Side chains at the interface of a minibinder and a BspA family protein

The target is a bacterial BspA family leucine-rich repeat surface protein: MKYKPQTKEELKKLVEDESIYLGDIDTSLITDMSILFYESLRKDFKGIEKWDTSNVKNMQNMFSNAVYFNHNIEKWNVSKVENMGAMFLRCLDFNQPLNDWNVSDVKDMSAMFALAESFNMPLNKWNTCNVFDMRAMFNMALNFN

The starting minibinder has 71 residues: QRYSPRDKKIIEELKDFMFENGLIESLDVDLQGMTGEEFIDFILKQARKAKKRGDDDTALRVLRFLVDFLR

Co-folded model of the target and the binder:
């Protein structure tokens, strides 16, 4: 791997440069990935599936309004993540399996799939016993008014 | 009225917060007159402004108002 960012700010700069292959980024030191791809117009996320997310605690709004995001991230280790609030809010194309994620430490799933118009994958294996906020998790309304 | 008293309170608190944090220049913005889609787009735009200036905390707070509104 060519890059090993030590901070969220370093990681943000790397992902903003679309000439950088995402699979060349060693994310093992990162604990906060909140809003990283917020409103990203990126269409090619190749290599992101290789990211080491094992130390990440916060994924809040990570792909919020990333309208083209639809990459398989099923193998991510999310076992330490505590906040997934609005993680896929308005991800219009996203429809990938997530059922194998260990979400047992997650406390906030509010609006996680709100307005995620394409998402229709099973989540029946998820242990949500520690989640205290599920408000609007599956609000799929395309035109609320 | 299309908005409940609760929703109106969230909208006015958001407007105050955005003004105090320099995301809007005037309190005259008529957020309550927006359709739901217009309001969502407006909120997302303000959070983008905060993120572009390096203020992740303000961006996340603005997005929290959106979550509260969707409830």
């Amino acid at each position: 791997m060519k890059y090993k960012p030590q901070t969220k700010e370093e990681l943000k700069k790397l992902v903003e440069d679309e000439s950088i292959y995402l699979g060349d980024i060693d994310t093992s030191l990162i604990t906060d990935m909140s809003i990283l791809f917020y409103e990203s117009l990126r269409k090619d996320f190749k290599g992101i599936e290789k990211w080491d997310t094992s130390n990440v605690k916060n994924m809040q709004n990570m792909f919020s309004n990333a309208v083209y995001f639809n990459h398989n991230i099923e193998k991510w280790n999310v076992s330490k993540v505590e906040n997934m609030g609005a993680m896929f809010l308005r991800c219009l194309d996203f429809n990938q399996p997530l059922n194998d994620w260990n979400v047992s430490d997650v406390k906030d799933m509010s609006a996680m799939f709100a307005l995620a118009e394409s998402f229709n994958m099973p989540l029946n294996k998820w242990n949500t016993c520690n989640v205290f906020d599920m408000r609007a998790m599956f609000n799929m309304a395309l035109n609320f008014n | 009225q299309r908005y409940s008293p609760r929703d109106k309170k969230i909208i006015e608190e958001l407007k105050d917060f955005m003004f105090e944090n320099g995301l809007i220049e005037s309190l005259d913005v008529d957020l309550q007159g927006m359709t739901g889609e217009e309001f969502i787009d407006f909120i997302l735009k303000q959070a983008r402004k905060a993120k572009k200036r390096g203020d992740d905390d303000t961006a996340l707070r603005v997005l929290r108002f959106l979550v509260d509104f969707l409830r």

The site is made mostly of target loops. At one end, Lys8 and Lys12 project from a helix near Ile35, Tyr38 and Glu39. The middle holds Leu89, Arg90 and Leu115, and beyond them lie Asp108, Asp133, Arg135, Leu142 and Phe144. The binder meets this surface mainly with helices 2 and 3.

Every structure and binding outcome here is computed, and none is measured. Each design is made from the best one so far, called the reference, and compared with it. Mutations carry forward only when they improve on the reference.

The first design carries p.Leu63Phe in helix 3, where the leucine rests against target Tyr38 and Asn61. In the prediction, this variant behaves as a compromised binder. It has no reliable bound pose, so we can only suppose that a rigid ring fits this spot less well than leucine.

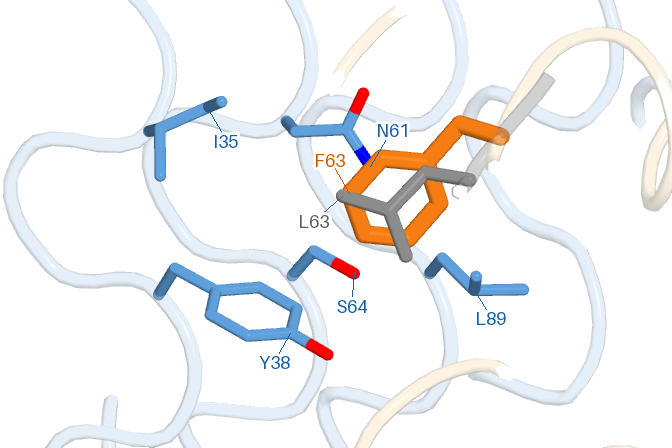
Binder p.Leu63Phe near target Tyr38 and Asn61, with the old side chain gray, the new one orange and target residues blue. Dashes in these pictures mark polar contacts in a single prediction; the description keeps to bonds found in a majority of the models.

In helix 2, p.Glu37Trp replaces a glutamate that just grazes target Arg90. The variant's predicted affinity sinks below that of the reference. The tryptophan cannot be placed with confidence, but losing a negative charge near the arginine may contribute.

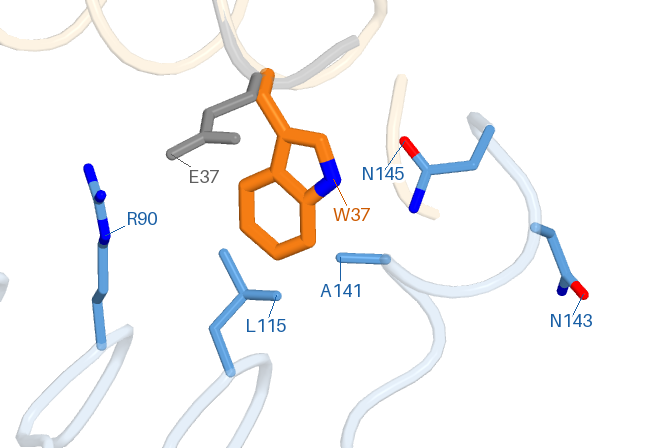
Binder p.Glu37Trp with target Arg90 and Leu115.

The mutation p.Leu60Asn alters a helix 3 leucine lying against target Ser34, Ile35 and Gln60. What it produces is weaker modelled binding. The new contacts are uncertain, though a polar amide is probably a poor partner for the target's isoleucine.

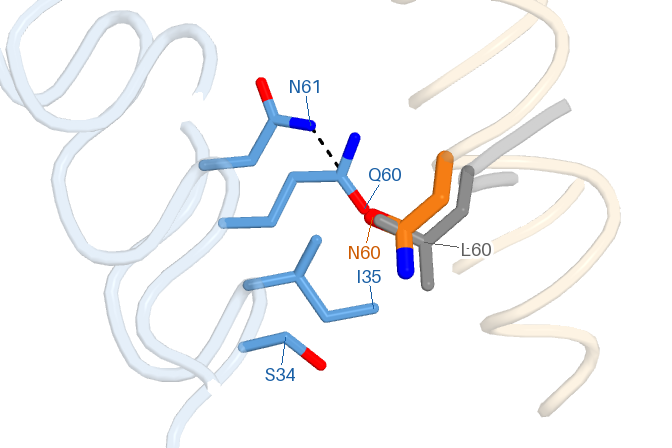
Binder p.Leu60Asn with target Ser34, Ile35 and Gln60.

In the binder's opening loop, p.Arg2Gln changes a residue with no persistent target contact. Against the reference, predicted binding is a tie. Glutamine finds no lasting partner either, which likely explains the indifference.

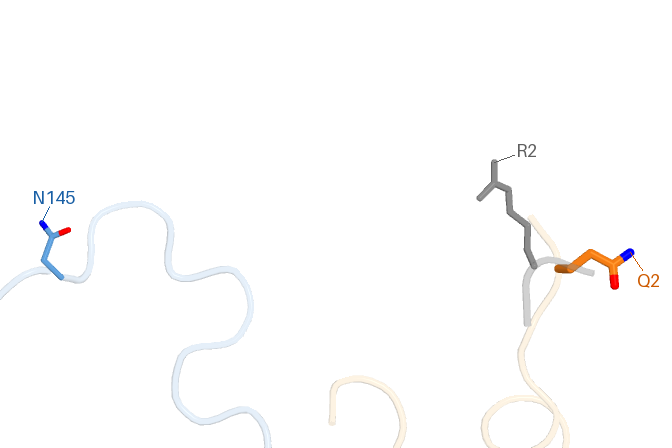
Binder p.Arg2Gln with target Asn145.

Next, p.Arg48Ser removes a helix 2 arginine that leans on target Glu39 and forms a salt bridge with it. Carrying serine, the binder forms a predicted interaction that roughly matches that of the reference. The pose is unsettled, but the result suggests that this bridge adds little, as is common when water competes for the charges.

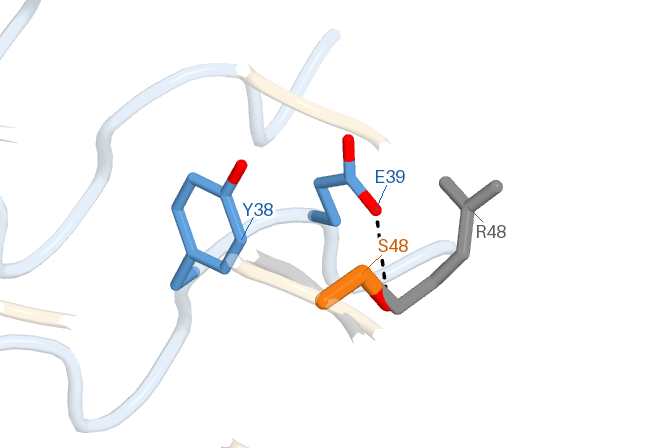
Binder p.Arg48Ser with target Tyr38 and Glu39.

One design combines p.Ala47Trp and p.Leu60Tyr. The alanine, in helix 2, touches target Tyr38, while the leucine meets target Ser34, Ile35 and Gln60. Calculations indicate that the pair disfavors complex formation. No dependable pose emerges; the large rings may crowd the interface, but neither can be blamed alone.

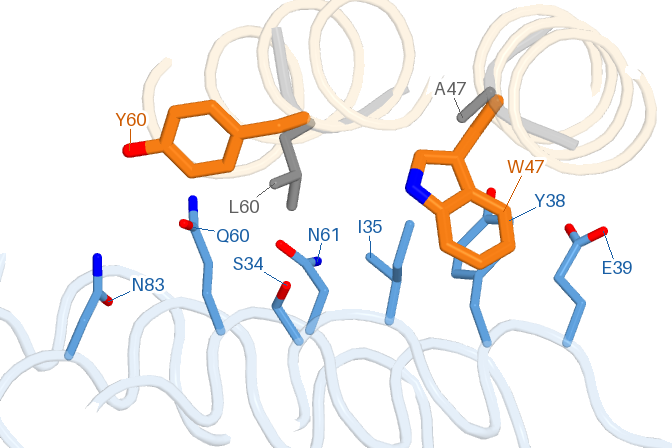
Binder p.Ala47Trp and p.Leu60Tyr, laid onto the earlier design's pose, with target Ile35, Tyr38 and Gln60.

In helix 3, p.Ala59Ile enlarges an alanine that only brushes target Ile35. This variant is predicted to behave as a poorer binder. Its placement is uncertain, but a β-branched side chain may lack room here, and it suits a helix less well than alanine.

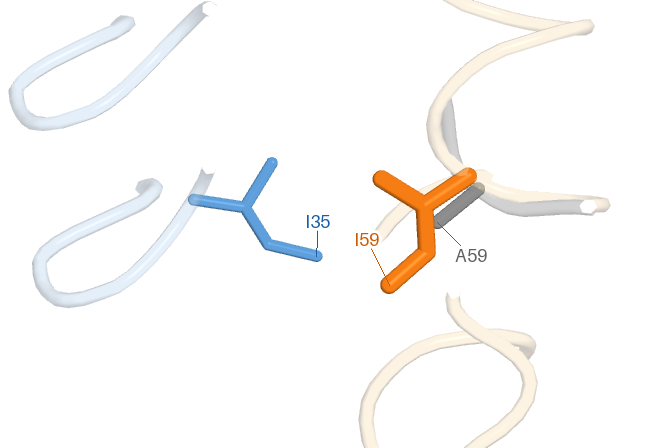
Binder p.Ala59Ile, laid onto the earlier design's pose, with target Ile35.

At the binder's C-terminus, p.Arg71Ala replaces an arginine lying against target Arg135, positive charge beside positive charge. The variant's computed affinity rises far above that of the reference. Alanine still touches target Arg135, so the likely gain is relief from repulsion without loss of contact. This design becomes the reference.

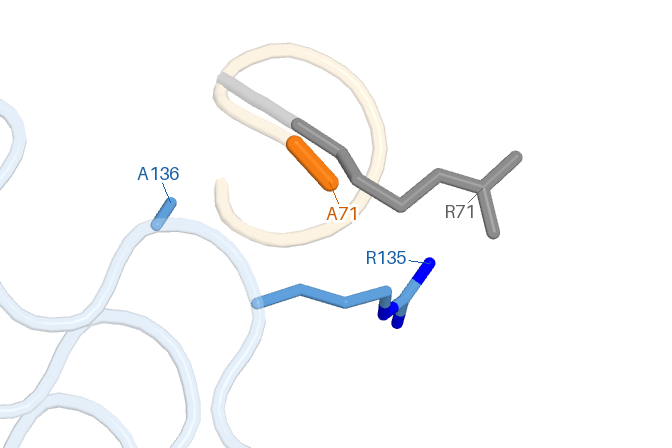
Binder p.Arg71Ala with target Arg135 and Ala136.

The mutation p.Leu44Phe falls in helix 2, where leucine contacts target Tyr38 and Asn65 and makes a backbone hydrogen bond to that tyrosine. The result is tighter predicted binding. Phenylalanine keeps these contacts and also reaches target Leu89 and Arg90, suggesting that its broad ring covers surface that leucine leaves open. The mutation is carried forward.

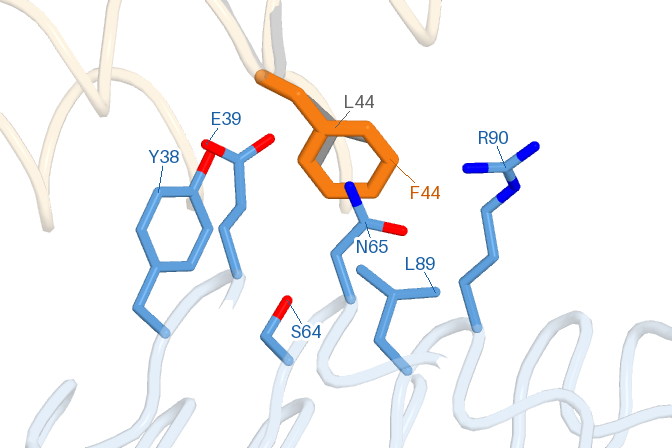
Binder p.Leu44Phe with target Tyr38, Asn65, Leu89 and Arg90.

A turn away, p.Asp41Glu lengthens an aspartate that, in the current reference, has only marginal contact with target Arg90. In computed binding, variant and reference come out about even. Glutamate forms a salt bridge with the arginine, but the cost of ordering a longer side chain may offset it. The binder keeps Asp41.

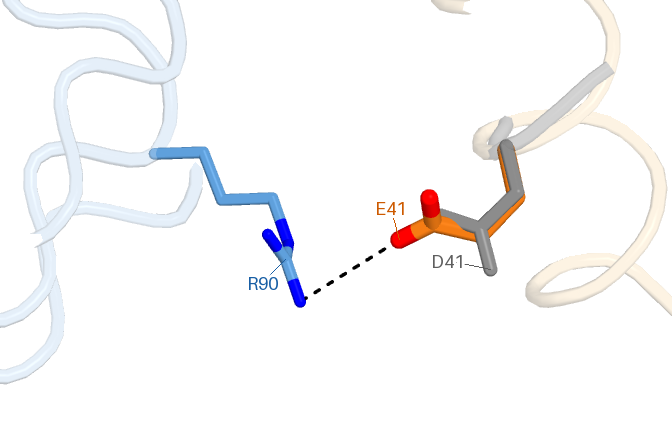
Binder p.Asp41Glu with target Arg90.

Beside it, p.Ile40Trp replaces an isoleucine now resting on target Phe144. With tryptophan, the modelled interaction is weaker than that of the reference. The ring contacts target Leu115 and Phe144, but binder Leu66 loses its contact with target Leu89. Extra bulk in one place seems to disturb packing in another.

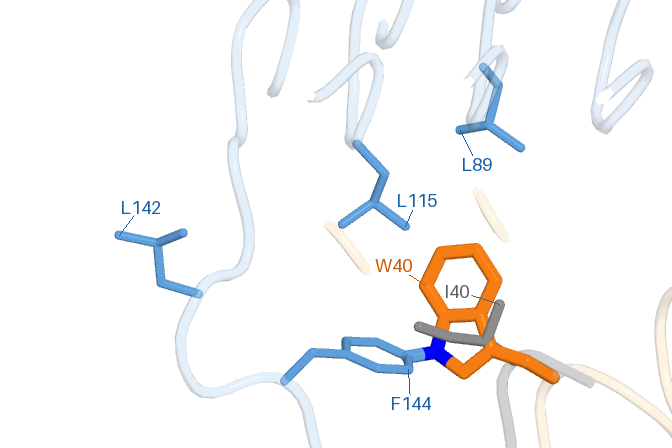
Binder p.Ile40Trp with target Leu89, Leu115 and Phe144.

Another design pairs p.Phe39Leu in helix 2 with p.Phe69Leu in helix 3. Binder Phe39 has no consistent target contact, while Phe69 lies against target Phe144. Calculations indicate that the pair favors complex formation. Binder Leu39 now sits against target Leu142, and Leu69 skims target Leu142 and Asn143. Smaller side chains may let this end settle more comfortably, although their contributions cannot be separated. Both join the reference.

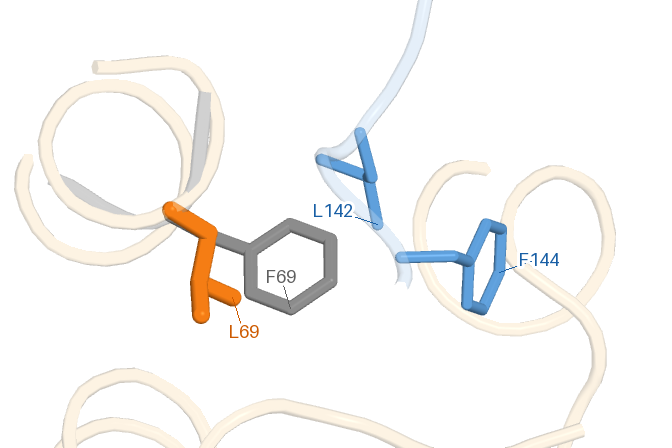
Binder p.Phe69Leu with target Leu142 and Phe144.

With p.Leu63Met we return to the leucine facing target Tyr38 and Asn61. The variant behaves in the model as about equivalent to the reference, so leucine stays. Methionine keeps the same partners, probably because a flexible chain of similar size can adapt where phenylalanine cannot.

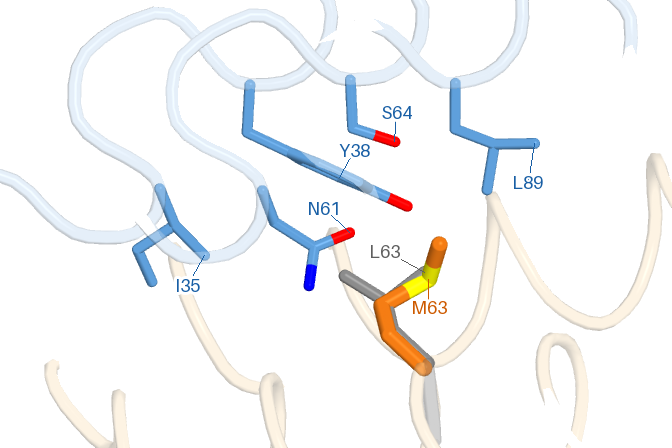
Binder p.Leu63Met with target Tyr38 and Asn61.

Now p.Leu63Phe, at that same position, comes with p.Asp68Leu, which replaces a helix 3 aspartate salt-bridged to target Arg135. Predicted affinity falls far below that of the reference. Binder Phe63 adds contact with target Leu89, but Leu68 hardly reaches the arginine, and binder Ala47 and Arg48 lose their packing against target Tyr38 and Glu39. Binder Arg6 also leaves the like charge of target Arg135. The lost bridge plausibly compounds a poorly fitting ring, though p.Asp68Leu is not tested alone.

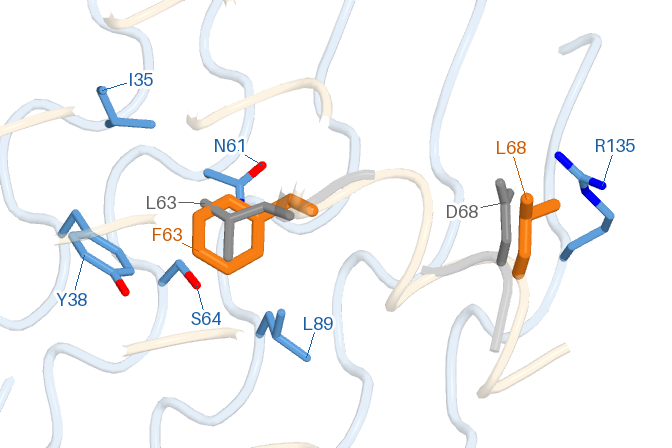
Binder p.Leu63Phe and p.Asp68Leu with target Tyr38, Leu89 and Arg135.

The pair p.Ser4Thr and p.Phe44Tyr changes a loop serine grazing target Asn145 and the ring set among target Tyr38, Asn65, Leu89 and Arg90. In predicted binding, the advantage goes to the reference. Threonine packs against target Asn145, while tyrosine keeps the ring's contacts, touches target Glu39 and hydrogen-bonds to target Ser64. Binder Ile40 and Leu70 gain packing, whereas binder Arg48 loses its packing against target Glu39. These contacts do not readily explain the decline; one possibility is the cost of stripping water from the tyrosine hydroxyl.

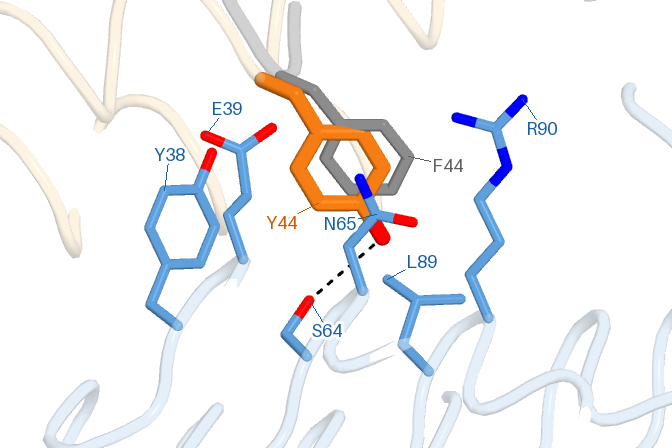
Binder p.Phe44Tyr with target Tyr38, Glu39 and Ser64.

Next come p.Asp7Tyr and p.Ile40Tyr. The aspartate, in helix 1, lightly touches target Asn143, and the isoleucine now lies against target Leu115 and Leu142. Carrying both tyrosines, the binder is expected to interact more weakly than the reference. Its Tyr7 only brushes target Phe144, and its Tyr40 trades target Leu142 for Arg90. The bridge from binder Asp41 to that arginine disappears, as do the contacts of binder Tyr3 and Leu70 with target Phe144 and Leu142. A ring at position 40 may again be disruptive, though the other mutation could contribute.

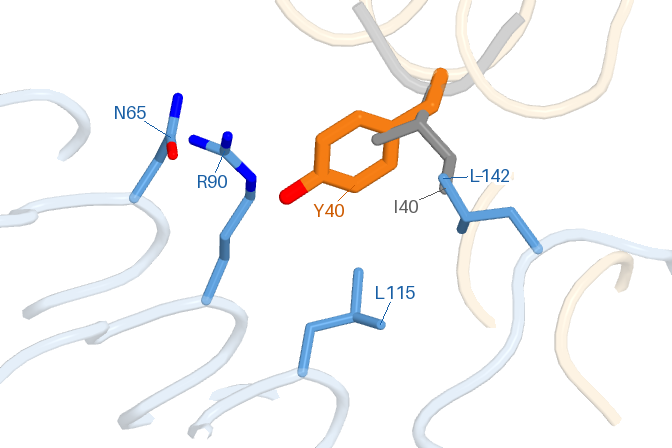
Binder p.Ile40Tyr with target Arg90, Leu115 and Leu142.

The mutation p.Leu69Trp enlarges the helix 3 leucine that skims target Leu142 and Asn143. What it produces is much weaker computed binding. Tryptophan makes no stable target contact, and losing such light contacts hardly explains so large an effect. The bulky ring may instead upset the binder's own packing.

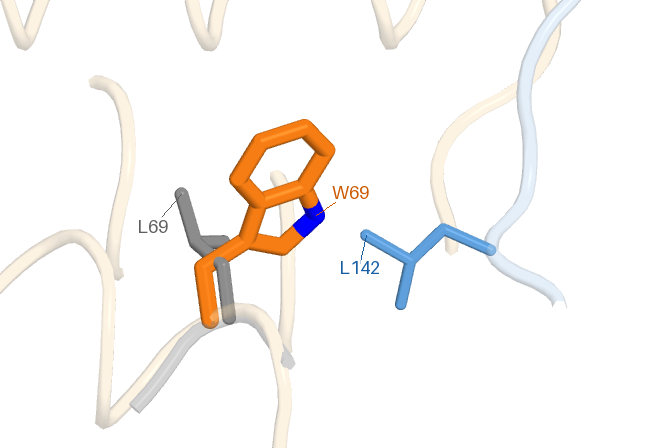
Binder p.Leu69Trp with target Leu142.

In helix 2, p.Gly36Met accompanies p.Phe44Asp. The glycine just reaches target Leu142 and Phe144, and the phenylalanine spans target Tyr38, Asn65, Leu89 and Arg90. Calculations indicate that the pair strongly disfavors complex formation. Methionine finds no lasting partner. Aspartate hydrogen-bonds to target Tyr38 and pairs with target Arg90, but sits near the negative charge of target Glu39. Binder Tyr3, Ile40 and Leu66 also lose hydrophobic contacts. The polar bonds probably cannot replace the ring's packing, although methionine may share the blame.

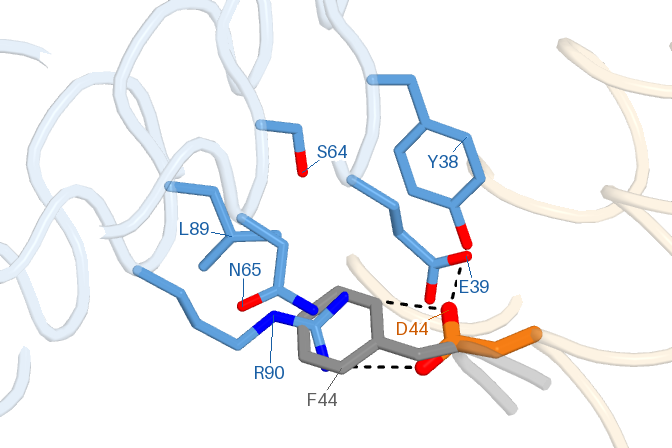
Binder p.Phe44Asp with target Tyr38, Glu39 and Arg90.

The best design overall carries p.Phe39Leu, p.Leu44Phe, p.Phe69Leu and p.Arg71Ala, and is predicted to bind far better than the start: QRYSPRDKKIIEELKDFMFENGLIESLDVDLQGMTGEELIDFIFKQARKAKKRGDDDTALRVLRFLVDLLA

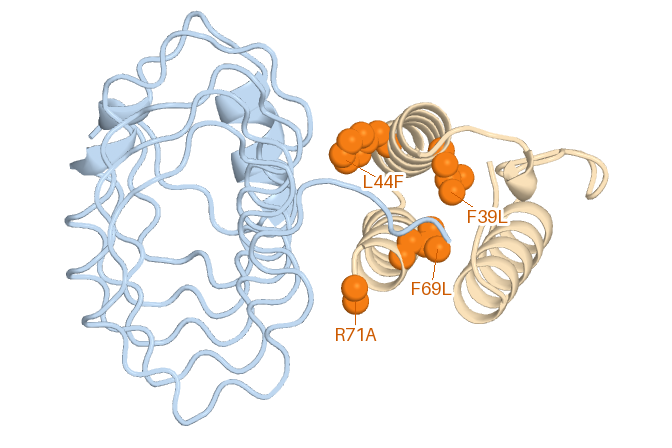
The whole final complex, with the target pale blue, the binder pale orange and side chains that differ from the start as orange spheres.

For this target, the predictions favor a binder with a hydrophobic face of carefully sized side chains. They prefer phenylalanine at binder position 44, reaching from target Tyr38 to Leu89, with leucine at 60, leucine or methionine at 63, isoleucine at 40 and alanine at 59. Leucines at 39 and 69 are favored as a pair near target Leu142.

Around that face, the best model pairs binder Asp41 with target Arg90, binder Asp56 with target Lys8 and Lys12, binder Arg64 with target Asp108 and Asp133, and binder Asp68 with target Arg135, though none of these charges is removed on its own. The clearest lesson on charge is to use a small neutral residue at binder position 71, keeping that position free of positive charge beside target Arg135. The predictions also discourage tryptophan at binder positions 37, 40 and 69, phenylalanine at 63 and asparagine at 60, and, on the evidence of paired mutations only, tyrosine or aspartate at 44.